# Editing a nanobody against dihydrodipicolinate reductase

The target is dihydrodipicolinate reductase from Pseudomonadota, and the sequence used here may be just one domain of it. The site lies mostly on β-strands, with a few loop residues, and mixes hydrophobic side chains with polar and charged ones.

Target sequence: MKLKLGNTGRALAAALALSAAAGGALAQNFITSKAEVEQLLSGATFIGVYLRTESAYTLKFGSDGMLTDTTGAKARWWVDEQARYCREWLDGKLKGNTACMNVEFEDGQVALYSEGKKVVEGIVTGN

The binder is a 117-residue nanobody (VHH), which starts as: QLQLVESGGGLVQAGGSMRLSCAASGSSGKYVSGWHRQAPGKQRELVAAITDDIIYYDDSVKGRFTISRDNTKNTVYLQMNSLKVEDTAVYYCARLVFRGGSSRMYWGQGTQVTVSS

Modelled complex:
């Protein structure tokens, strides 16, 4: 799968930026390899926005399986056998909350999906 | 359609300073603005980002770089002080813009920053 520059649109349809979709019945944009999700996130910083509230936040993903948010709250993170990013909050207001989300990545932009719905979008850096 | 134009790059000696500007045309609503860089042979990396509530810096630039914005000019700045040879890169501004539950990433064309020893 190839990454595209963010200037692709209808007016630029003649300039093909190839994005090879993962196979399947629909062109699913999710990363389907556990190792690819691990490589994307391990050691990375994510700056995201919850789409429902438009509230921004930062996650720093440790290669040791720990992450820290903007407030210093800590979570355990891992990737499951369905290539979903999972985390369990260990402190803060959401202590004990566990969720797993499918990961879409294109051109430095990450989107997270919960139960088929996009819930977070942001940018990822530095791994 | 949003367009981003970087300016302010060039050649500077180590220890010097430089200010990059990223002017946007046609943007509205909430956004995350960032400065990324790509050194020869390396992957593009985020060095700083700014939102309404959060300012982020990569550890390699903390204390030396300052991101800021002027919404009246629709412009985001990167003040770079105490420059090092390893800061040499093409610098790109980016903006993730949110509208009605969706988002879109926009990139500038890049400006070269070269730090000589």
């Amino acid at each position: 799968m190839k990454l595209k520059l963010g200037n692709t649109g209808r007016a630029l349809a003649a300039a093909l930026a190839l994005s090879a979709a993962a196979g399947g019945a629909l062109a699913q944009n999710f990363i389907t390899s556990k190792a690819e999700v691990e490589q994307l996130l391990s050691g990375a910083t994510f700056i995201g926005v919850y789409l429902r509230t438009e509230s921004a936040y930062t996650l720093k993903f440790g290669s040791d399986g720990m992450l820290t948010d903007t407030t210093g709250a800590k979570a355990r993170w891992w990737v499951d056998e369905q290539a979903r990013y999972c985390r369990e909050w260990l402190d803060g207001k959401l202590k004990g909350n566990t969720a797993c989300m499918n990961v879409e990545f294109e051109d430095g932009q990450v989107a997270l999906y919960s139960e088929g719905k996009k819930v977070v979008e942001g940018i990822v850096t530095g791994n | 359609q949003l367009q981003l134009v970087e300016s302010g790059g060039g050649l500077v000696q180590a220890g010097g300073s430089m200010r990059l500007s990223c002017a946007a045309s046609g943007s509205s609503g909430k956004y995350v603005s960032g400065w990324h860089r790509q050194a020869p042979g390396k992957q593009r990396e985020l060095v700083a980002a700014i939102t309404d509530d959060i300012i982020y810096y990569d550890d390699s630039v903390k204390g030396r770089f300052t991101i800021s914005r002027d919404n009246t000019k629709n412009t985001v700045y990167l003040q770079m002080n105490s420059l090092k040879v390893e800061d040499t890169a093409v610098y790109y501004c980016a903006r993730l813009v949110f509208r009605g539950g969706s988002s879109r990433m926009y990139w500038g064309q890049g400006t070269q920053v070269t730090v000589s020893s």

All the structures and binding outcomes below come from computation, and none has been measured. Numbering runs sequentially along each chain, without an antibody scheme. Each step edits the best design so far, called the parent, and is compared with it.

## Step 1: S103→G

Once S103→G is introduced, the nanobody becomes a tighter binder in the prediction. In CDR3, S103 hydrogen-bonds to target Q109 and E121 and rests against the latter. Glycine bonds to both through its backbone, so the side chain looks dispensable, and losing it may let the loop fit more comfortably. The edit is kept.

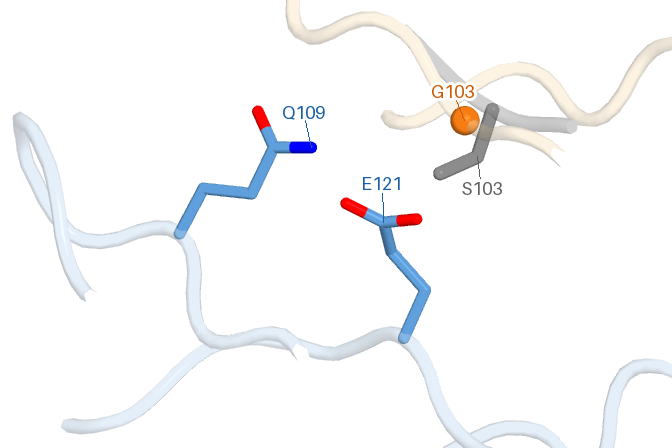
S103→G beside target Q109 and E121, with the old side chain gray, the new one orange and target residues blue. Dashes in these pictures mark polar contacts in a single prediction; some don't hold up in repeat predictions, and the text doesn't count them.

## Step 2: L96→M

Carrying L96→M, the nanobody is predicted to bind worse than the parent. L96, also in CDR3, sits against target Q109, E121, G122 and I123. The methionine variant has no reliable pose, so any explanation is a guess: a flexible, unbranched chain may fill this spot less well. Leucine stays.

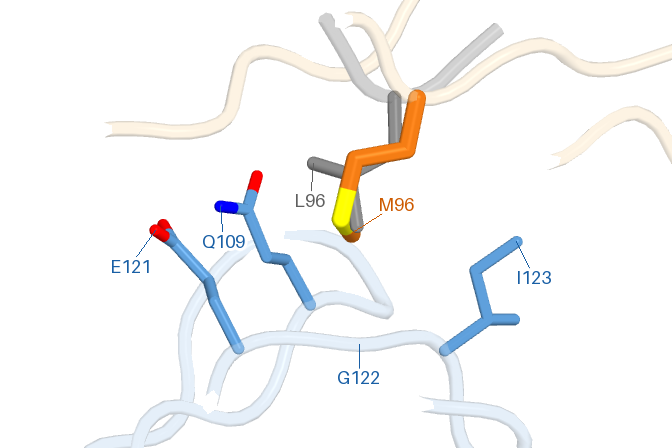
L96→M with target Q109, E121, G122 and I123.

## Step 3: G103→T

The computed effect of G103→T on binding is detrimental. The parent's glycine makes backbone hydrogen bonds to target Q109 and E121, whereas the threonine variant cannot be placed with confidence. A β-branched residue plausibly crowds or stiffens this part of CDR3. Glycine stays.

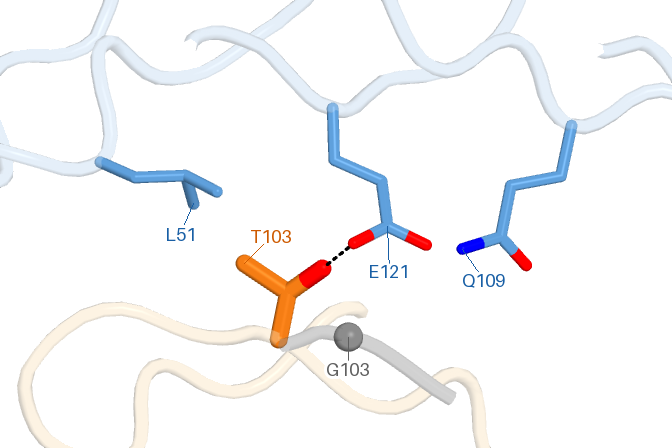
G103→T with target L51, Q109 and E121.

## Step 4: L96→K

Taken alone, the L96→K variant may well bind less tightly than the parent, going by the prediction. No dependable pose emerges to compare with leucine's packing on target Q109 and E121 through I123. Lysine could in principle pair with E121, but partly burying its charge may cost more than that returns. The edit is dropped.

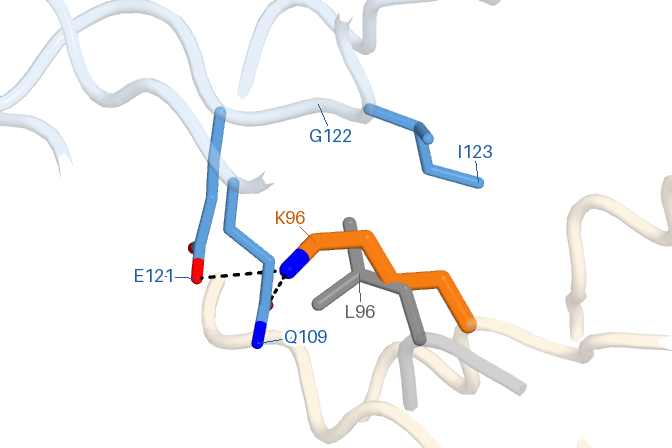
L96→K with target Q109, E121, G122 and I123.

## Step 5: V32→I

Following V32→I, the target is expected to be bound better than by the parent. In CDR1, valine only grazes target I47, V49 and I123. Isoleucine packs against all three, so its extra carbon probably fills a hydrophobic gap.

Elsewhere, binder W107 gains a hydrogen bond to the backbone of target D107, while framework L46 loses its contact with target I47 and its backbone hydrogen bond to target T125. The edit joins S103→G in the parent.

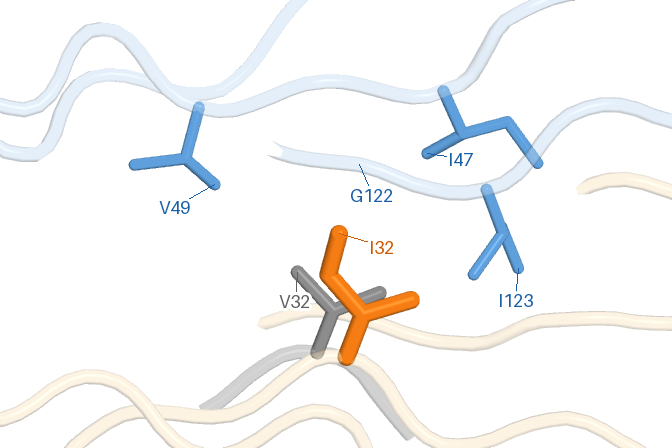
V32→I with target I47, V49, G122 and I123.

## Step 6: L96→E

Once L96→E is introduced, the nanobody is predicted to become a much weaker binder. Leucine now lies against target Q109, E121 and G122, and the glutamate variant yields no trustworthy pose. A negative charge next to target E121 would likely add repulsion to the cost of shedding water. The parent is unchanged.

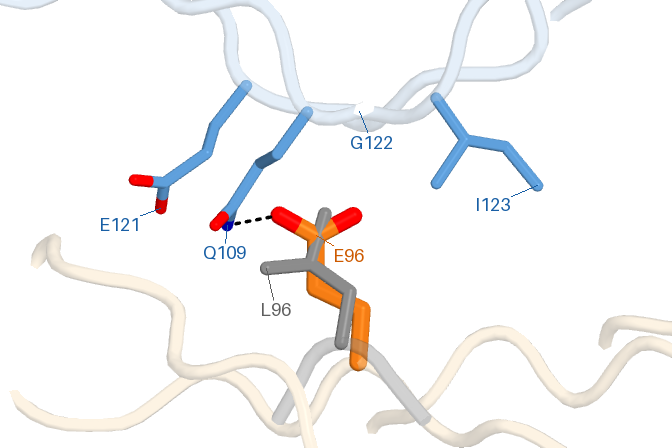
L96→E with target Q109, E121, G122 and I123.

## Step 7: I54→P

Carrying I54→P, the modelled nanobody binds worse than the parent. In CDR2, I54 covers target A56, Y57 and T58. Proline reaches only A56, and binder W107 loses its bond to target D107. Reduced packing and a constrained backbone could both contribute. The edit is discarded.

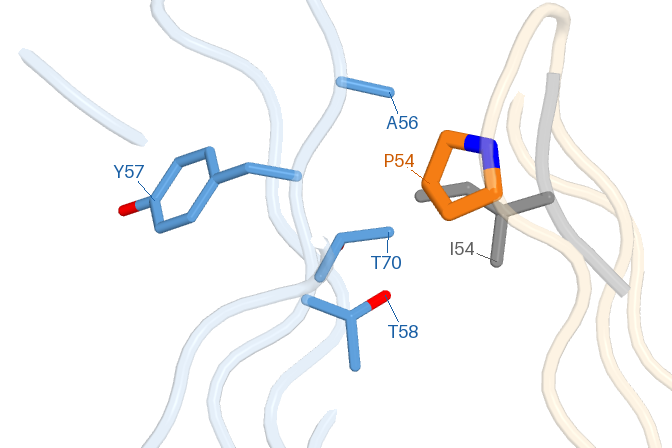
I54→P with target A56, Y57, T58 and T70.

## Step 8: G103→S

The predicted effect of G103→S on binding is detrimental. Serine still hydrogen-bonds to target Q109 and E121, as glycine's backbone does, so the contacts alone do not explain the loss. This reversal agrees with steps 1 and 3 in suggesting that glycine's small size or backbone freedom matters. Glycine remains.

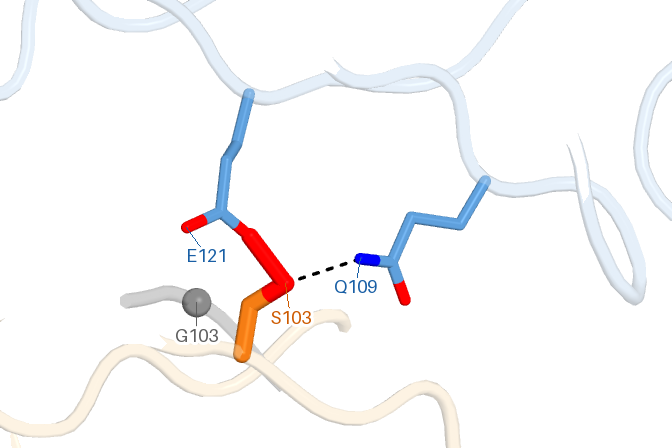
G103→S with target Q109 and E121.

## Step 9: S102→G

On its own, the S102→G variant may well bind as tightly as the parent, according to the prediction. This CDR3 serine only brushes target K118 and E121, and glycine just skims E121, so there seems to be little to lose. The parent keeps serine.

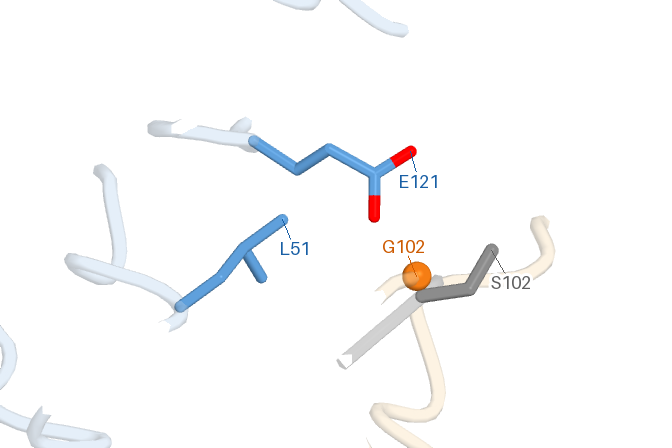
S102→G with target L51 and E121, the old binder overlaid on the new pose.

## Step 10: T51→V + I54→Y

Following T51→V + I54→Y, the target is expected to be bound far better than by the parent. Both edits are in CDR2. T51 makes only glancing contact with target I47 and A56, whereas the similarly shaped but nonpolar valine settles against A56. At binder position 54, tyrosine trades isoleucine's contacts with target A56 and Y57 for I47, keeping T58.

Binder K30 gains packing on target V49 and a hydrogen bond to the backbone of target E54, and binder D52 bonds to the backbone of target A56. Binder M105 leaves target I123, and the bond from W107 to target D107 goes. This step alone cannot divide the credit, and both edits are carried forward.

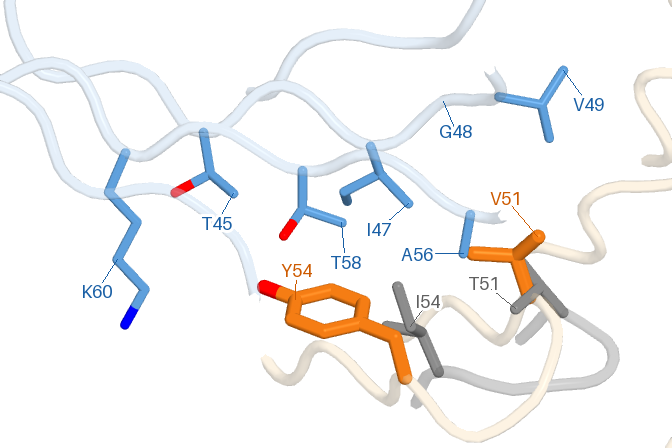
T51→V + I54→Y with target residues including I47, V49, A56 and T58.

## Step 11: Y54→I

Once Y54→I is introduced, predicted binding is neither appreciably tighter nor weaker. Isoleucine gives up target I47 and again covers A56, Y57 and T58, while binder D52 loses its hydrogen bond and packing with target A56.

This variant is simply the step 5 design plus T51→V, which suggests that valine supplies most of the gain in step 10. The parent retains tyrosine.

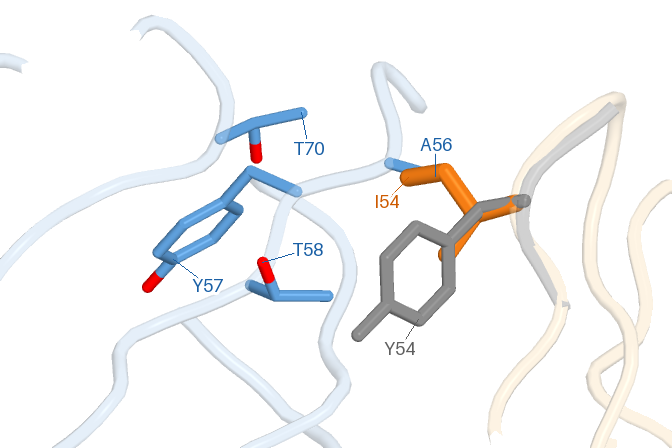
Y54→I with target A56, Y57, T58 and T70, the old binder overlaid on the new pose.

## Step 12: Y54→P

Carrying Y54→P, the nanobody is computed to bind far worse than the parent. Tyrosine's packing on target I47 and T58 disappears, and proline finds no lasting contact. Binder K30 loses its packing on target V49 and its bond to the backbone of target E54, and binder L46 leaves target I123.

New contacts from binder I55 to target I47 and from binder M105 to target I123 do not compensate. Proline may distort CDR2, both here and in step 7. It is not kept.

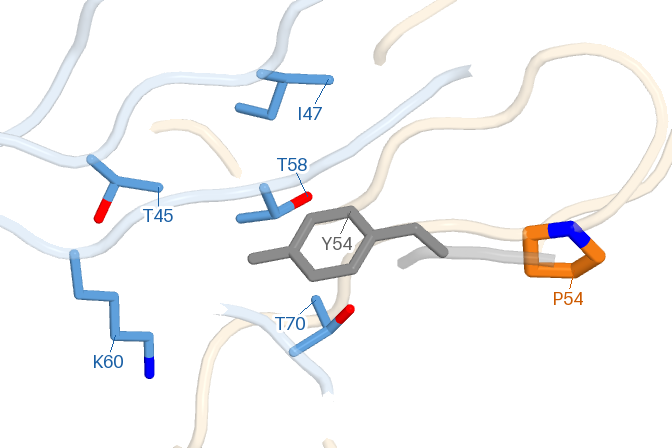
Y54→P with target T45, I47, T58, K60 and T70.

## Step 13: F98→N

The modelled effect of F98→N on binding is detrimental. In CDR3, F98 spans target V49, L51 and E121. Asparagine touches only E121, adding a hydrogen bond to it. Binder M105 regains target I123, but binder S102 loses a hydrogen bond to target K118. The new polar contact apparently cannot replace the ring's hydrophobic coverage, and phenylalanine stays.

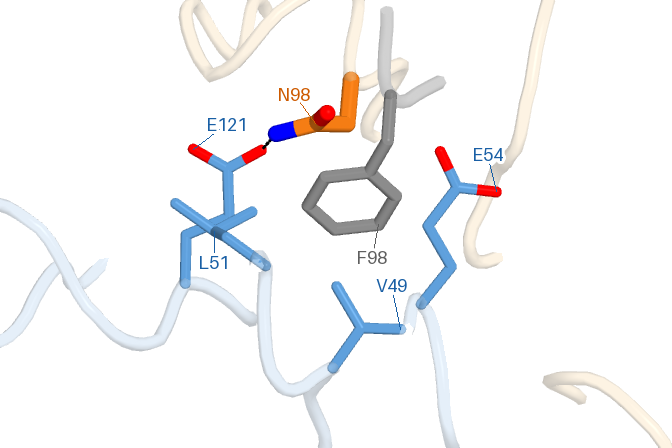
F98→N with target V49, L51, E54 and E121.

## Step 14: D52→Y

Taken alone, the D52→Y variant may well bind far less tightly than the parent, as modelled. The CDR2 aspartate rests on target A56 and bonds to its backbone, while tyrosine lies on target V49 and E54. Binder K30 exchanges its V49 packing and E54 backbone bond for a salt bridge with E54, and binder I32 loses target I47. Binder Y54 and M105 pick up target A56 and I123, respectively.

Step 11 loses the D52 hydrogen bond at little apparent cost, so the likelier problem is the bulky ring displacing its neighbors. Aspartate stays.

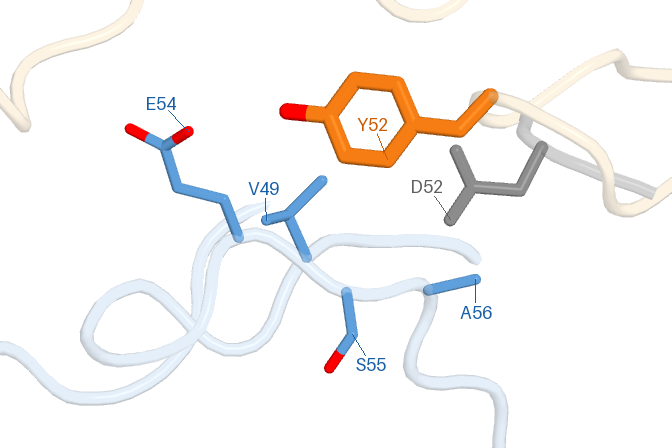
D52→Y with target V49, E54, S55 and A56.

## Step 15: L96→R

Following L96→R, the target is expected to be bound worse than by the parent. Leucine contacts target Q109 and G122. Arginine keeps Q109, hydrogen-bonds to it and forms a salt bridge with target E121, but gives up G122. Binder F98 also loses target L51, and binder S102 its bond to target K118. Fitting the long side chain may unsettle CDR3, and the edit is dropped.

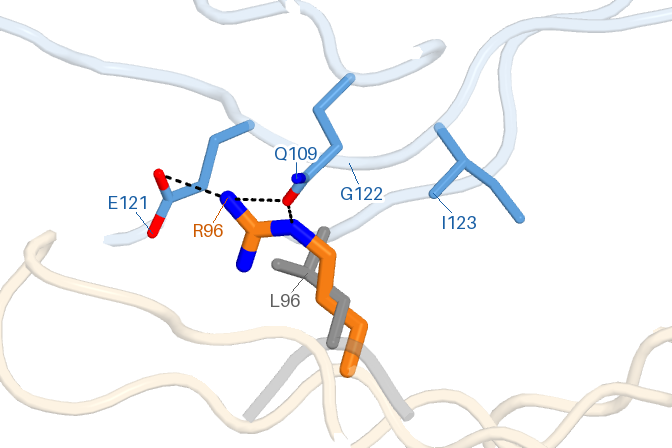
L96→R with target Q109, E121, G122 and I123.

## What this target wants from a binder

The best design carries V32→I + T51→V + I54→Y + S103→G. It is predicted to bind far better than the start, with a confidently modelled interface.

Final sequence: QLQLVESGGGLVQAGGSMRLSCAASGSSGKYISGWHRQAPGKQRELVAAIVDDYIYYDDSVKGRFTISRDNTKNTVYLQMNSLKVEDTAVYYCARLVFRGGSGRMYWGQGTQVTVSS

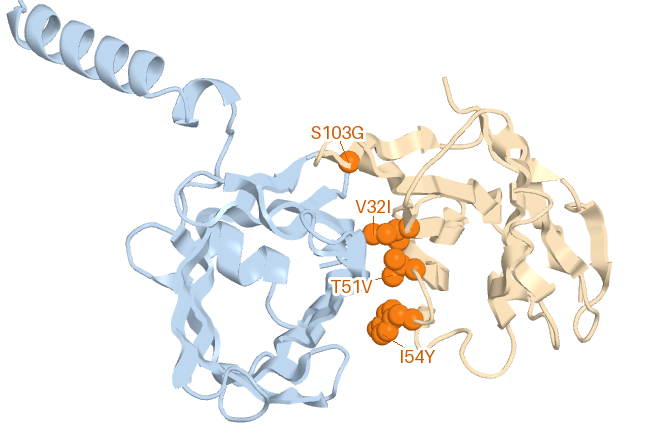
The whole final complex, with the target pale blue, the binder pale orange and side chains that differ from the start as orange spheres.

The predictions favor well-fitted hydrophobic side chains over the target's strands: binder I32 on target I47, G48 and V49, binder V51 on target A56, and binder F98 across target V49 and the loop residue L51. Binder position 54 does about equally well with tyrosine or isoleucine. Binder K30, L46, Y56 and M105 also line the interface, though no edit tests them.

Near target Q109 and E121, the predictions favor leucine at binder position 96 and glycine at 103, whose backbone does the hydrogen bonding. They disfavor methionine or a charge at 96 (especially glutamate), serine or threonine at 103, proline at 54, asparagine at 98, and a bulky tyrosine in place of D52. In these models, a new hydrogen bond or salt bridge is a poor trade when it costs the packing at positions 96 or 98.